# A minibinder on a bacterial thioesterase

The binder covers a largely helical patch of a bacterial thioesterase, where exposed tryptophans and histidines lie beside a methionine and several acidic side chains. It is an 81-residue protein with three helices. Every structure and outcome here is computed, and none rests on a binding measurement.

Target sequence: MAEPVLTYRGVVHPWHCDHMGHMNVMWYSGKFDEATWNLFAELGITADYLRSASRGMAAVEQHITYQRELFPGDTVTVHTELLEVRDKVLKARHTMRTGSGETAAVMILTAVHLDTGPRRATPMPPAVLKTARDLLPAA

Starting binder: SNFPTPREKISMAIKNFKQASKQYIKMYPKDQQKVVKQMMKELEQAMKELKKENPNDFGKFMRDLDKIEEKYGAKLQKLQQ

Co-folded model of the target and the binder:
Amino acid sequence: MAEPVLTYRGVVHPWHCDHMGHMNVMWYSGKFDEATWNLFAELGITADYLRSASRGMAAVEQHITYQRELFPGDTVTVHTELLEVRDKVLKARHTMRTGSGETAAVMILTAVHLDTGPRRATPMPPAVLKTARDLLPAA
Amino acid sequence: SNFPTPREKISMAIKNFKQASKQYIKMYPKDQQKVVKQMMKELEQAMKELKKENPNDFGKFMRDLDKIEEKYGAKLQKLQQ
Repeated sequence: MAEPVLTYRGVVHPWHCDHMGHMNVMWYSGKFDEATWNLFAELGITADYLRSASRGMAAVEQHITYQRELFPGDTVTVHTELLEVRDKVLKARHTMRTGSGETAAVMILTAVHLDTGPRRATPMPPAVLKTARDLLPAA
Repeated sequence: SNFPTPREKISMAIKNFKQASKQYIKMYPKDQQKVVKQMMKELEQAMKELKKENPNDFGKFMRDLDKIEEKYGAKLQKLQQ
């Protein structure tokens, strides 16, 4: 139940790799951003919701640790677990793994739910908060 | 904390792709390089069009690009057979 959610699965394309033969950090960021979007969608924070309600999600803090290089053709996954859920704030850990299951990179994300009009933090909808709390690991 | 905007991330990704694709094309036999180069130009154009559609959403840019790149990956695999 409180298991990390698979938020990204893909491959390392050769045209994402530098002359050293491994994936450039920009594409790590890209895969983590996809994972973040998929996490939000799991919670009900969809593109449609954000547009229709004039809301946004802002990454206010991102900490990335790179542990292994990724090479052309490698399979990549990201699993995400929520670390903290507050009325206006989510904190999550994205873990990027190789096809063999070894950790390649980890991102700790802090994201804030915004009213795009005044650009101020505002509480997430009750349904979103309930879903997020249900995904937190048991205390 | 000061980090790149979504628009800046998209532009950086396109720039990185352009640089990496030049090396990738050269990995093919000379009689195949023209075809591979055309595919890389098509991917670059697709990235520019995705940027135009969603200039401020890097995540959506990446999701849409993944679908397009999957098609080109399959074509390139057949070329090597």

Each round makes replacements in the best design so far and is compared with that design.

## Helix 1 and the margins of the site

Round 1. The binder's Asn16, in helix 1, touches the target's Asn24 and hydrogen-bonds to its Trp27. What does N16H do?

Result: The variant is predicted to bind far more weakly, and no reliable bound structure emerges. The ring may be hard to accommodate in this particular design.

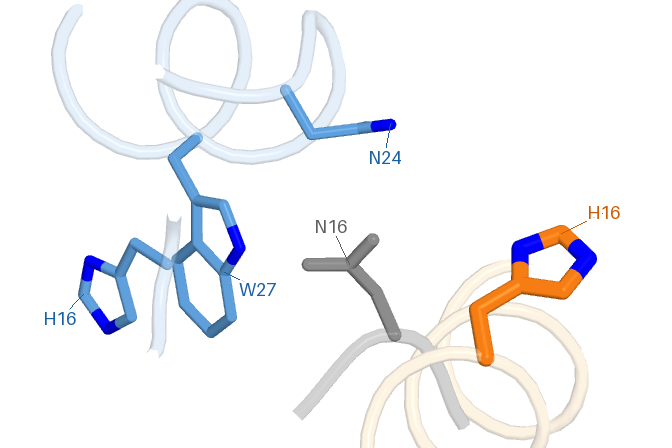
N16H overlaid on the earlier pose near target His16, Asn24 and Trp27, with the old side chain gray, the new one orange and the target's residues blue. Throughout, dashed lines are the polar contacts of just the one model drawn; some don't hold up in repeat predictions, and the text doesn't count them.

Round 2. The binder's Phe3, in a loop, rests on target Ala59, while Arg63 in helix 3 meets target Glu34 and Trp37. How does F3V/R63E fare?

Result: Predicted affinity is much lower, and the binder's placement is uncertain. Valine may not reach Ala59, and glutamate could repel Glu34, but the two effects cannot be separated.

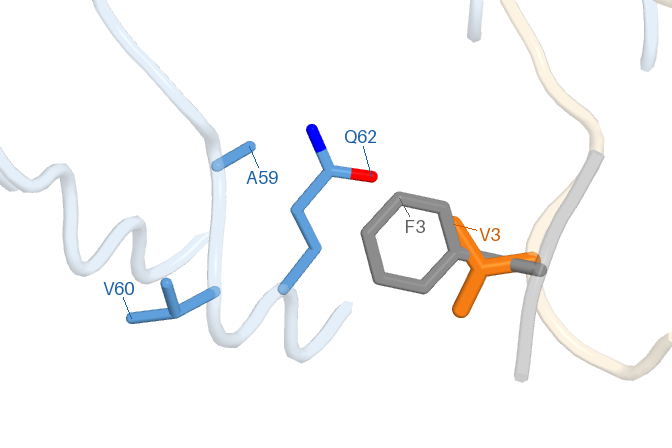
F3V overlaid on the earlier pose near target Ala59, Val60 and Gln62.

## Around the target's Trp15

Round 3. The binder's Gly73, in helix 3, just grazes Trp15. What follows from G73A?

Result: Predicted binding is improved, and G73A is carried forward. Ala73 lightly brushes target His13 as well as Trp15. With so little new contact, the gain may owe more to alanine's greater preference for helices.

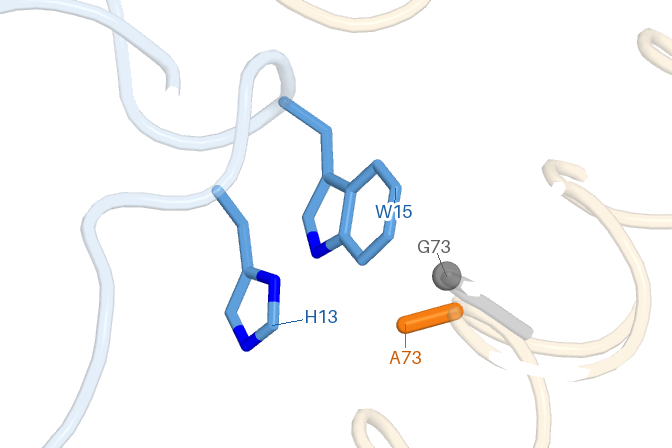
G73A beside target His13 and Trp15.

Round 4. In binder helix 2, Met39 makes no lasting contact with the target, while Met40 lies against Trp15. What about M39L/M40L?

Result: This pair comes out behind in the prediction. Leu40 still meets Trp15 and Leu39 stays off the target, so the contacts offer no explanation. Branched leucine may fit less well than flexible methionine at either position.

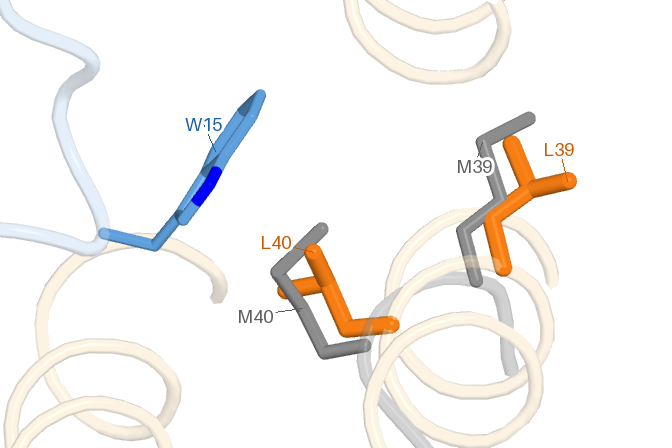
M39L/M40L with target Trp15.

Round 5. The binder's Ala20, in helix 1, sits against Trp15. What is the effect of A20V?

Result: Predicted affinity is lower. Valine keeps the Trp15 contact and also reaches target Cys17, but its branched side chain probably crowds the space and suits a helix less well.

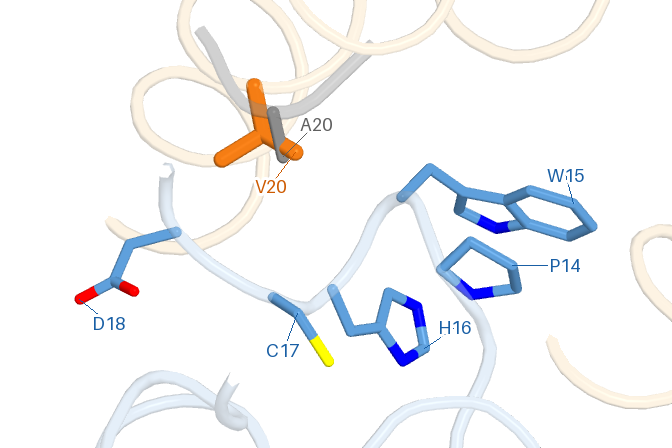
A20V beside target Pro14, Trp15, His16, Cys17 and Asp18.

Round 6. The binder's Glu69, in helix 3, touches target His13 and Trp15 and hydrogen-bonds to target Trp15 and His16. How does E69L compare?

Result: Predicted binding is sharply reduced, with no dependable model of the complex. Leucine's side chain cannot accept hydrogen bonds, which suggests that these rings need a polar partner here.

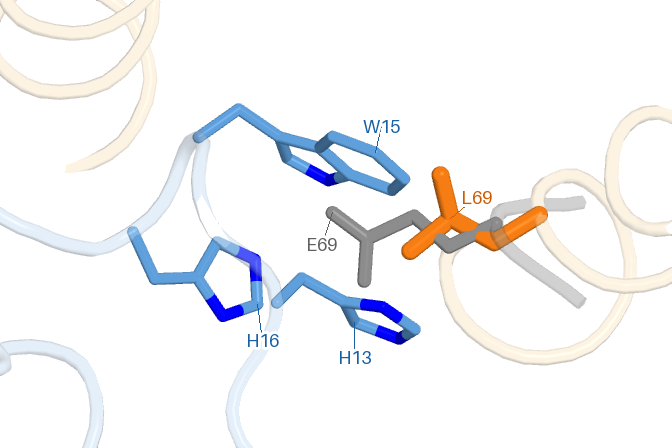
E69L overlaid on the earlier pose near target His13, Trp15 and His16.

## Facing the target's Asn24 and Trp27

Round 7. The binder's Asn16 still touches Asn24 and hydrogen-bonds to Trp27. What happens with N16L?

Result: Predicted binding is essentially unchanged, and asparagine stays. Leucine keeps the Asn24 contact, loses the hydrogen bond and reaches target Met26. Nonpolar contact seems able to compensate for that bond.

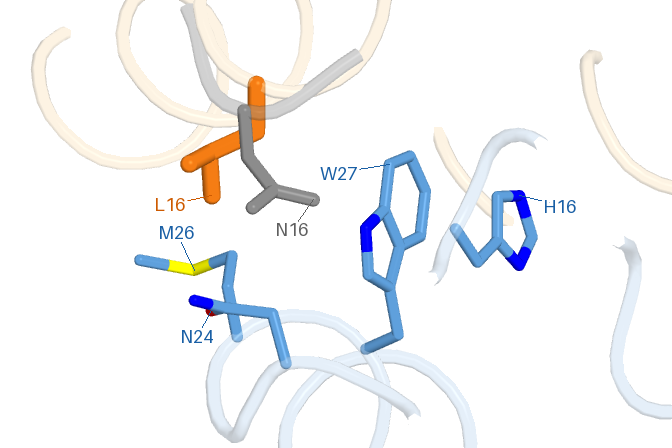
N16L among target His16, Asn24, Met26 and Trp27.

Round 8. Starting from the same asparagine between Asn24 and Trp27, what does N16R do?

Result: The arginine variant is predicted to bind much more weakly and cannot be placed with confidence. A long, charged side chain is probably difficult to bury where leucine fits.

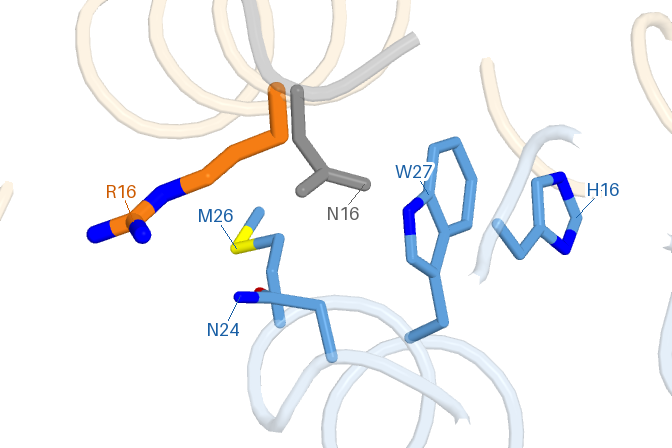
N16R among target His16, Asn24, Met26 and Trp27.

Round 9. Besides Asn16 with its bond to Trp27, the binder's Met47 in helix 2 skims the same tryptophan. How does N16Q/M47H fare?

Result: It falls far behind in the prediction, and the binding mode is unresolved. Glutamine's extra length could misplace the amide, or histidine could disturb the packing near Trp27. Either might be responsible.

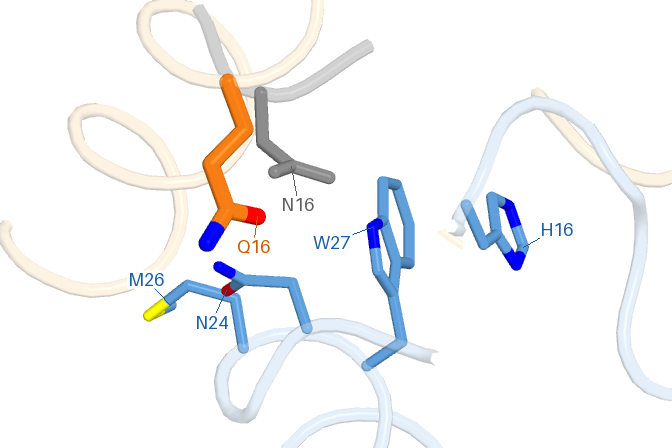
N16Q overlaid on the earlier pose near target His16, Asn24, Met26 and Trp27.

Round 10. The binder's Asn16 meets Asn24 and Trp27, whereas Lys60 in helix 3 has no regular contact with the target. What comes of N16H/K60G?

Result: The pair is predicted to bind more tightly, and both replacements are kept. The binder's His16 touches target His16, Cys17 and Asn24 and hydrogen-bonds to target Asp18 and Trp27. Gly60 stays clear of the target. Binder Lys9 gains a hydrogen bond to target Ser29, while binder Gln23 stops resting on target His19. Compared with round 1, the histidine now has Ala73 and Gly60 alongside it, so its fit apparently depends on the rest of the binder.

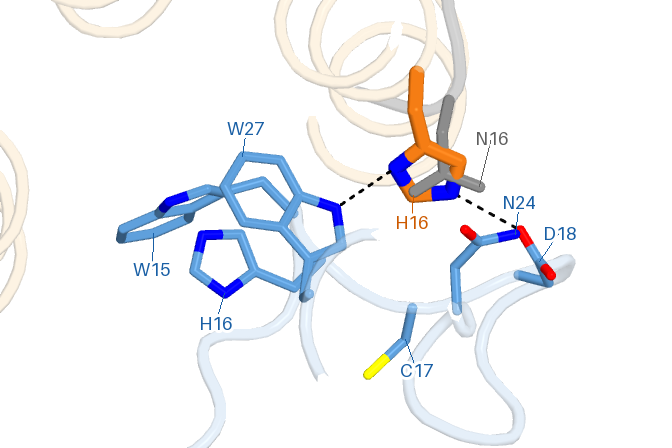
N16H among target Trp15, His16, Cys17, Asp18, Asn24 and Trp27.

Round 11. The binder's His16 now reaches from target Asp18 to Trp27. What does H16N do, with Gly60 left in place?

Result: Predicted affinity is about the same, and histidine stays. Asparagine retains only the Asn24 contact and the bond to Trp27, and binder Lys9 loses a hydrogen bond to target Gln62. The histidine's additional contacts therefore seem to add little, pointing to K60G as the source of the previous gain. Contacts do not explain how it acts.

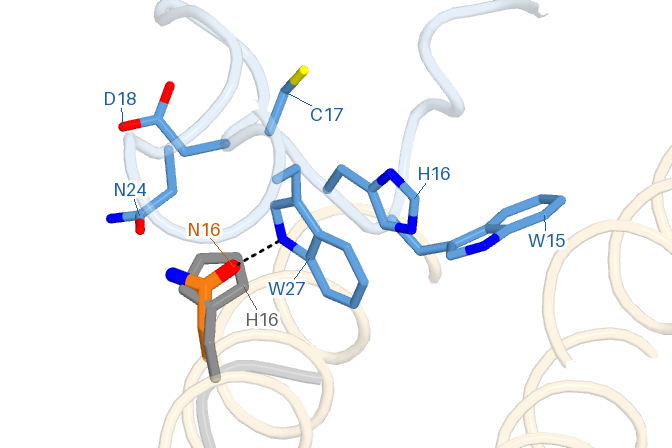
H16N among target Trp15, His16, Cys17, Asp18, Asn24 and Trp27.

## The Trp15 pocket and its neighbors

Round 12. The binder's Gln23, in helix 1, no longer touches the target consistently, while Leu43 in helix 2 presses against Trp15. What is the effect of Q23S/L43D?

Result: Predicted binding is greatly reduced, and no trustworthy pose is found. Burying a carboxylate against the tryptophan is a plausible cause, although the serine may contribute.

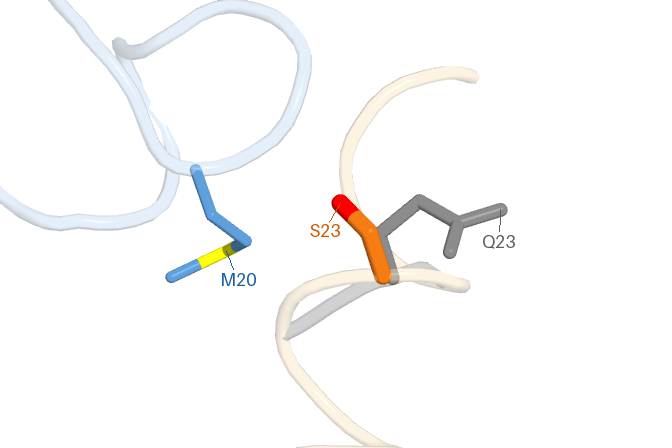
Q23S overlaid on the earlier pose near target Met20.

Round 13. The binder's Leu43 lies against Trp15, and its Arg63 currently touches target Glu34. How does L43M/R63A compare?

Result: Here predicted affinity is far lower. Met43 and Ala63 keep those same partners, though binder Lys9 loses its bond to target Gln62. Removing a positive charge beside Glu34 could be costly, as could reshaping the pocket around Trp15. Neither replacement is isolated.

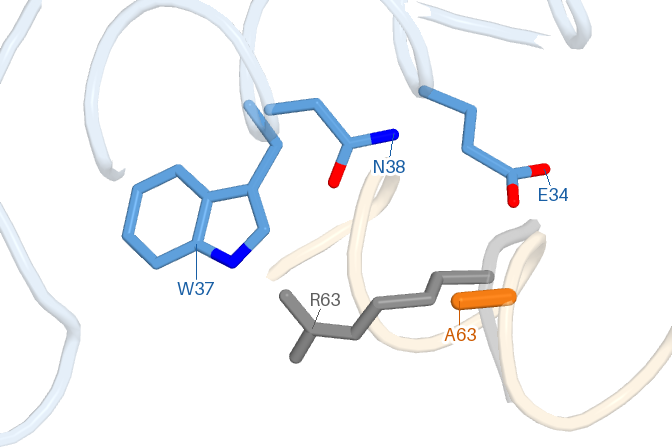
R63A beside target Glu34, Trp37 and Asn38.

Round 14. The binder's Ala20 sets its methyl group against Trp15. What follows from A20G?

Result: The glycine variant is predicted to bind more weakly. It makes only glancing contact with Trp15 and Cys17. Binder Gln23 returns to target His19, but Lys9 loses its bonds to target Ser29 and Gln62, and the binder's His16 leaves Cys17. Taken with A20V, this suggests that alanine fills the space without crowding it, while also supporting the helix.

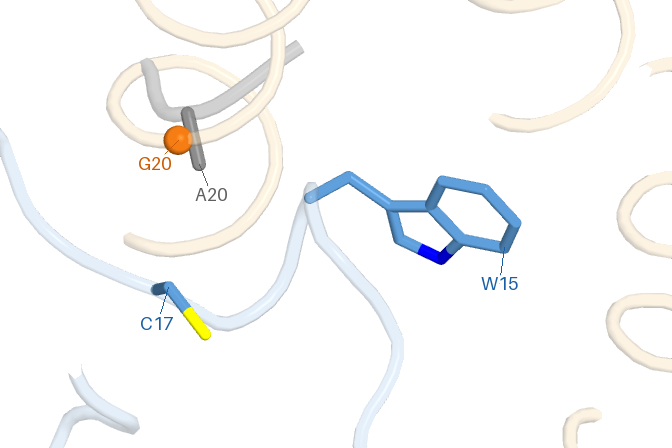
A20G beside target Trp15 and Cys17.

## Along the target's three tryptophans

Round 15. The binder's Asp57, in the loop before helix 3, makes faint contact with target Trp37. What does D57S do?

Result: It comes out ahead in the prediction and joins the best design so far. Ser57 settles against Trp37, although binder Lys9 loses its bond to target Ser29. A small, neutral side chain probably approaches the ring more easily than a carboxylate that needs to stay hydrated.

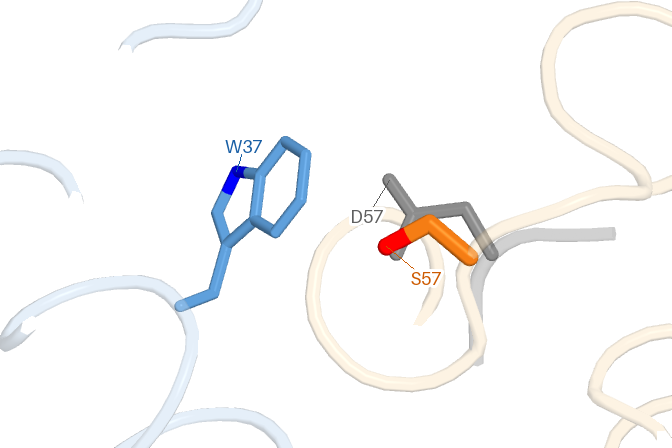
D57S beside target Trp37.

Round 16. The binder's Leu43 forms part of the nonpolar wall around Trp15. How does L43Q fare?

Result: Predicted binding is strongly reduced. Gln43 still touches Trp15, and binder Phe3 gains contact with target Glu61, but binder Lys9 and Phe58 lose contact with target Met26 and Ser29, respectively. A polar amide likely suits this pocket poorly and shifts the binder. This single replacement makes position 43 a stronger suspect in round 12.

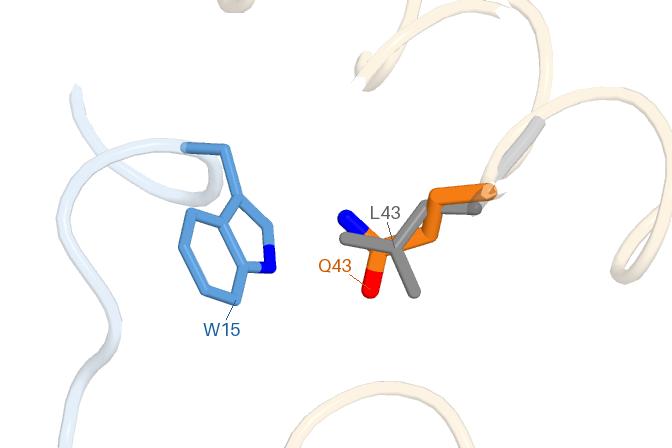
L43Q beside target Trp15.

Round 17. The binder's Ala13, in helix 1, lies against target Trp27. What happens with A13V?

Result: Predicted affinity drops. Valine touches Met26 as well as Trp27, but binder Lys9 and Phe58 both lose Met26, and binder Met62 loses target Glu34. The added bulk may wedge the surfaces apart.

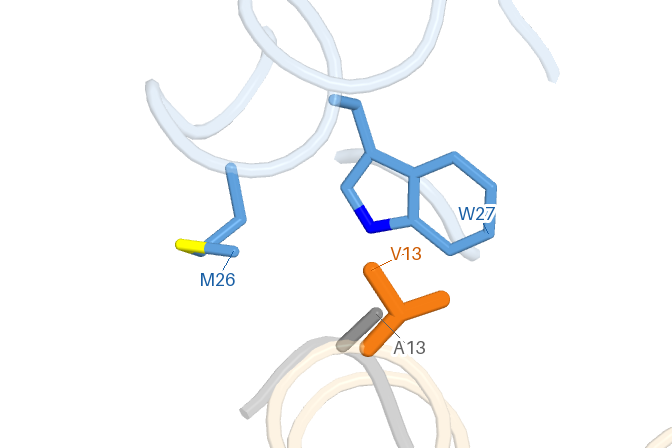
A13V beside target Met26 and Trp27.

Round 18. The binder's Asp66, in helix 3, sits close to the similarly charged target Glu34. What is the effect of D66E?

Result: The variant finishes behind in the prediction. Glu66 touches and hydrogen-bonds to target Tyr8, yet remains near Glu34, while binder Met62 loses its contact with Glu34. The new bond apparently fails to offset the lost packing, and the like charges remain together.

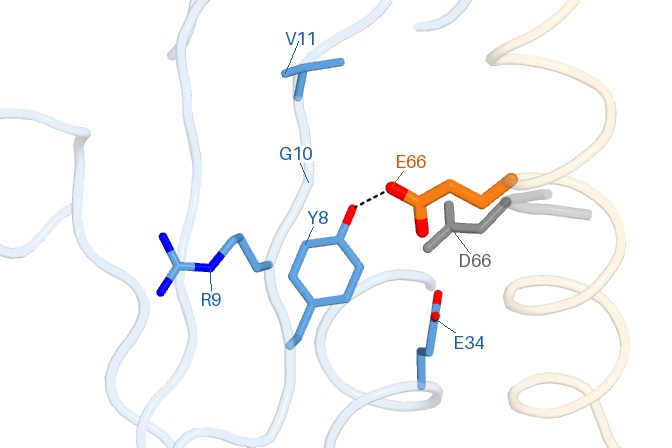
D66E near target Tyr8, Arg9, Gly10, Val11 and Glu34.

## The final complex

The best design overall comes from round 15 and carries N16H/D57S/K60G/G73A. It is predicted to bind far more tightly than the starting binder, and its interface is modelled with confidence.

Final binder: SNFPTPREKISMAIKHFKQASKQYIKMYPKDQQKVVKQMMKELEQAMKELKKENPNSFGGFMRDLDKIEEKYAAKLQKLQQ

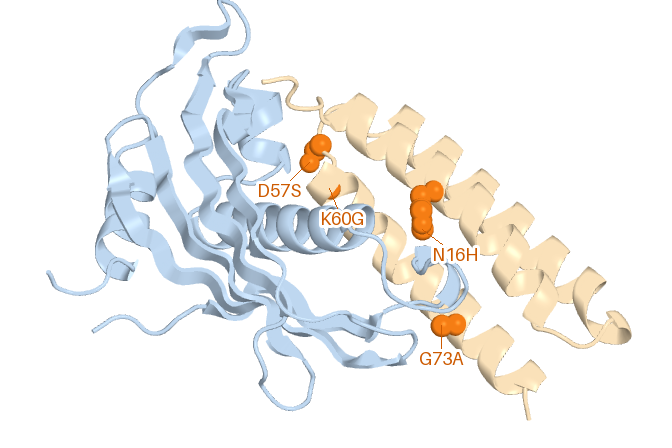
The final complex, with the target pale blue, the binder pale orange and the side chains that differ from the start as orange spheres.

## What this target wants from a binder

The predictions favor a close, mostly nonpolar pocket around the target's Trp15, formed by binder Phe17, Ala20, Tyr24, Met40, Leu43 and Leu76. Position 20 does best with alanine and position 43 with leucine. Binder Glu69 supplies hydrogen bonds to target Trp15 and His16, and alanine is preferred to glycine at nearby position 73.

The target's Met26 and Trp27 are covered by binder Met12, Ala13, Phe58, Met62 and Leu65, with position 13 best kept small. Position 16 can take asparagine, leucine or, in a suitable background, histidine. Toward the acidic side, binder Lys9 forms a salt bridge with target Asp33, and Arg63 meets Glu34 and Trp37, though neither is tested alone. Serine is favored over aspartate at 57, and glycine appears helpful at 60 without touching the target.

The predictions argue against valine at 13 or 20, glycine at 20, arginine at 16, a polar side chain at 43, leucine in place of Glu69 and lengthening Asp66 to glutamate. A new contact is no guarantee of better predicted binding, especially when it displaces the packing around it.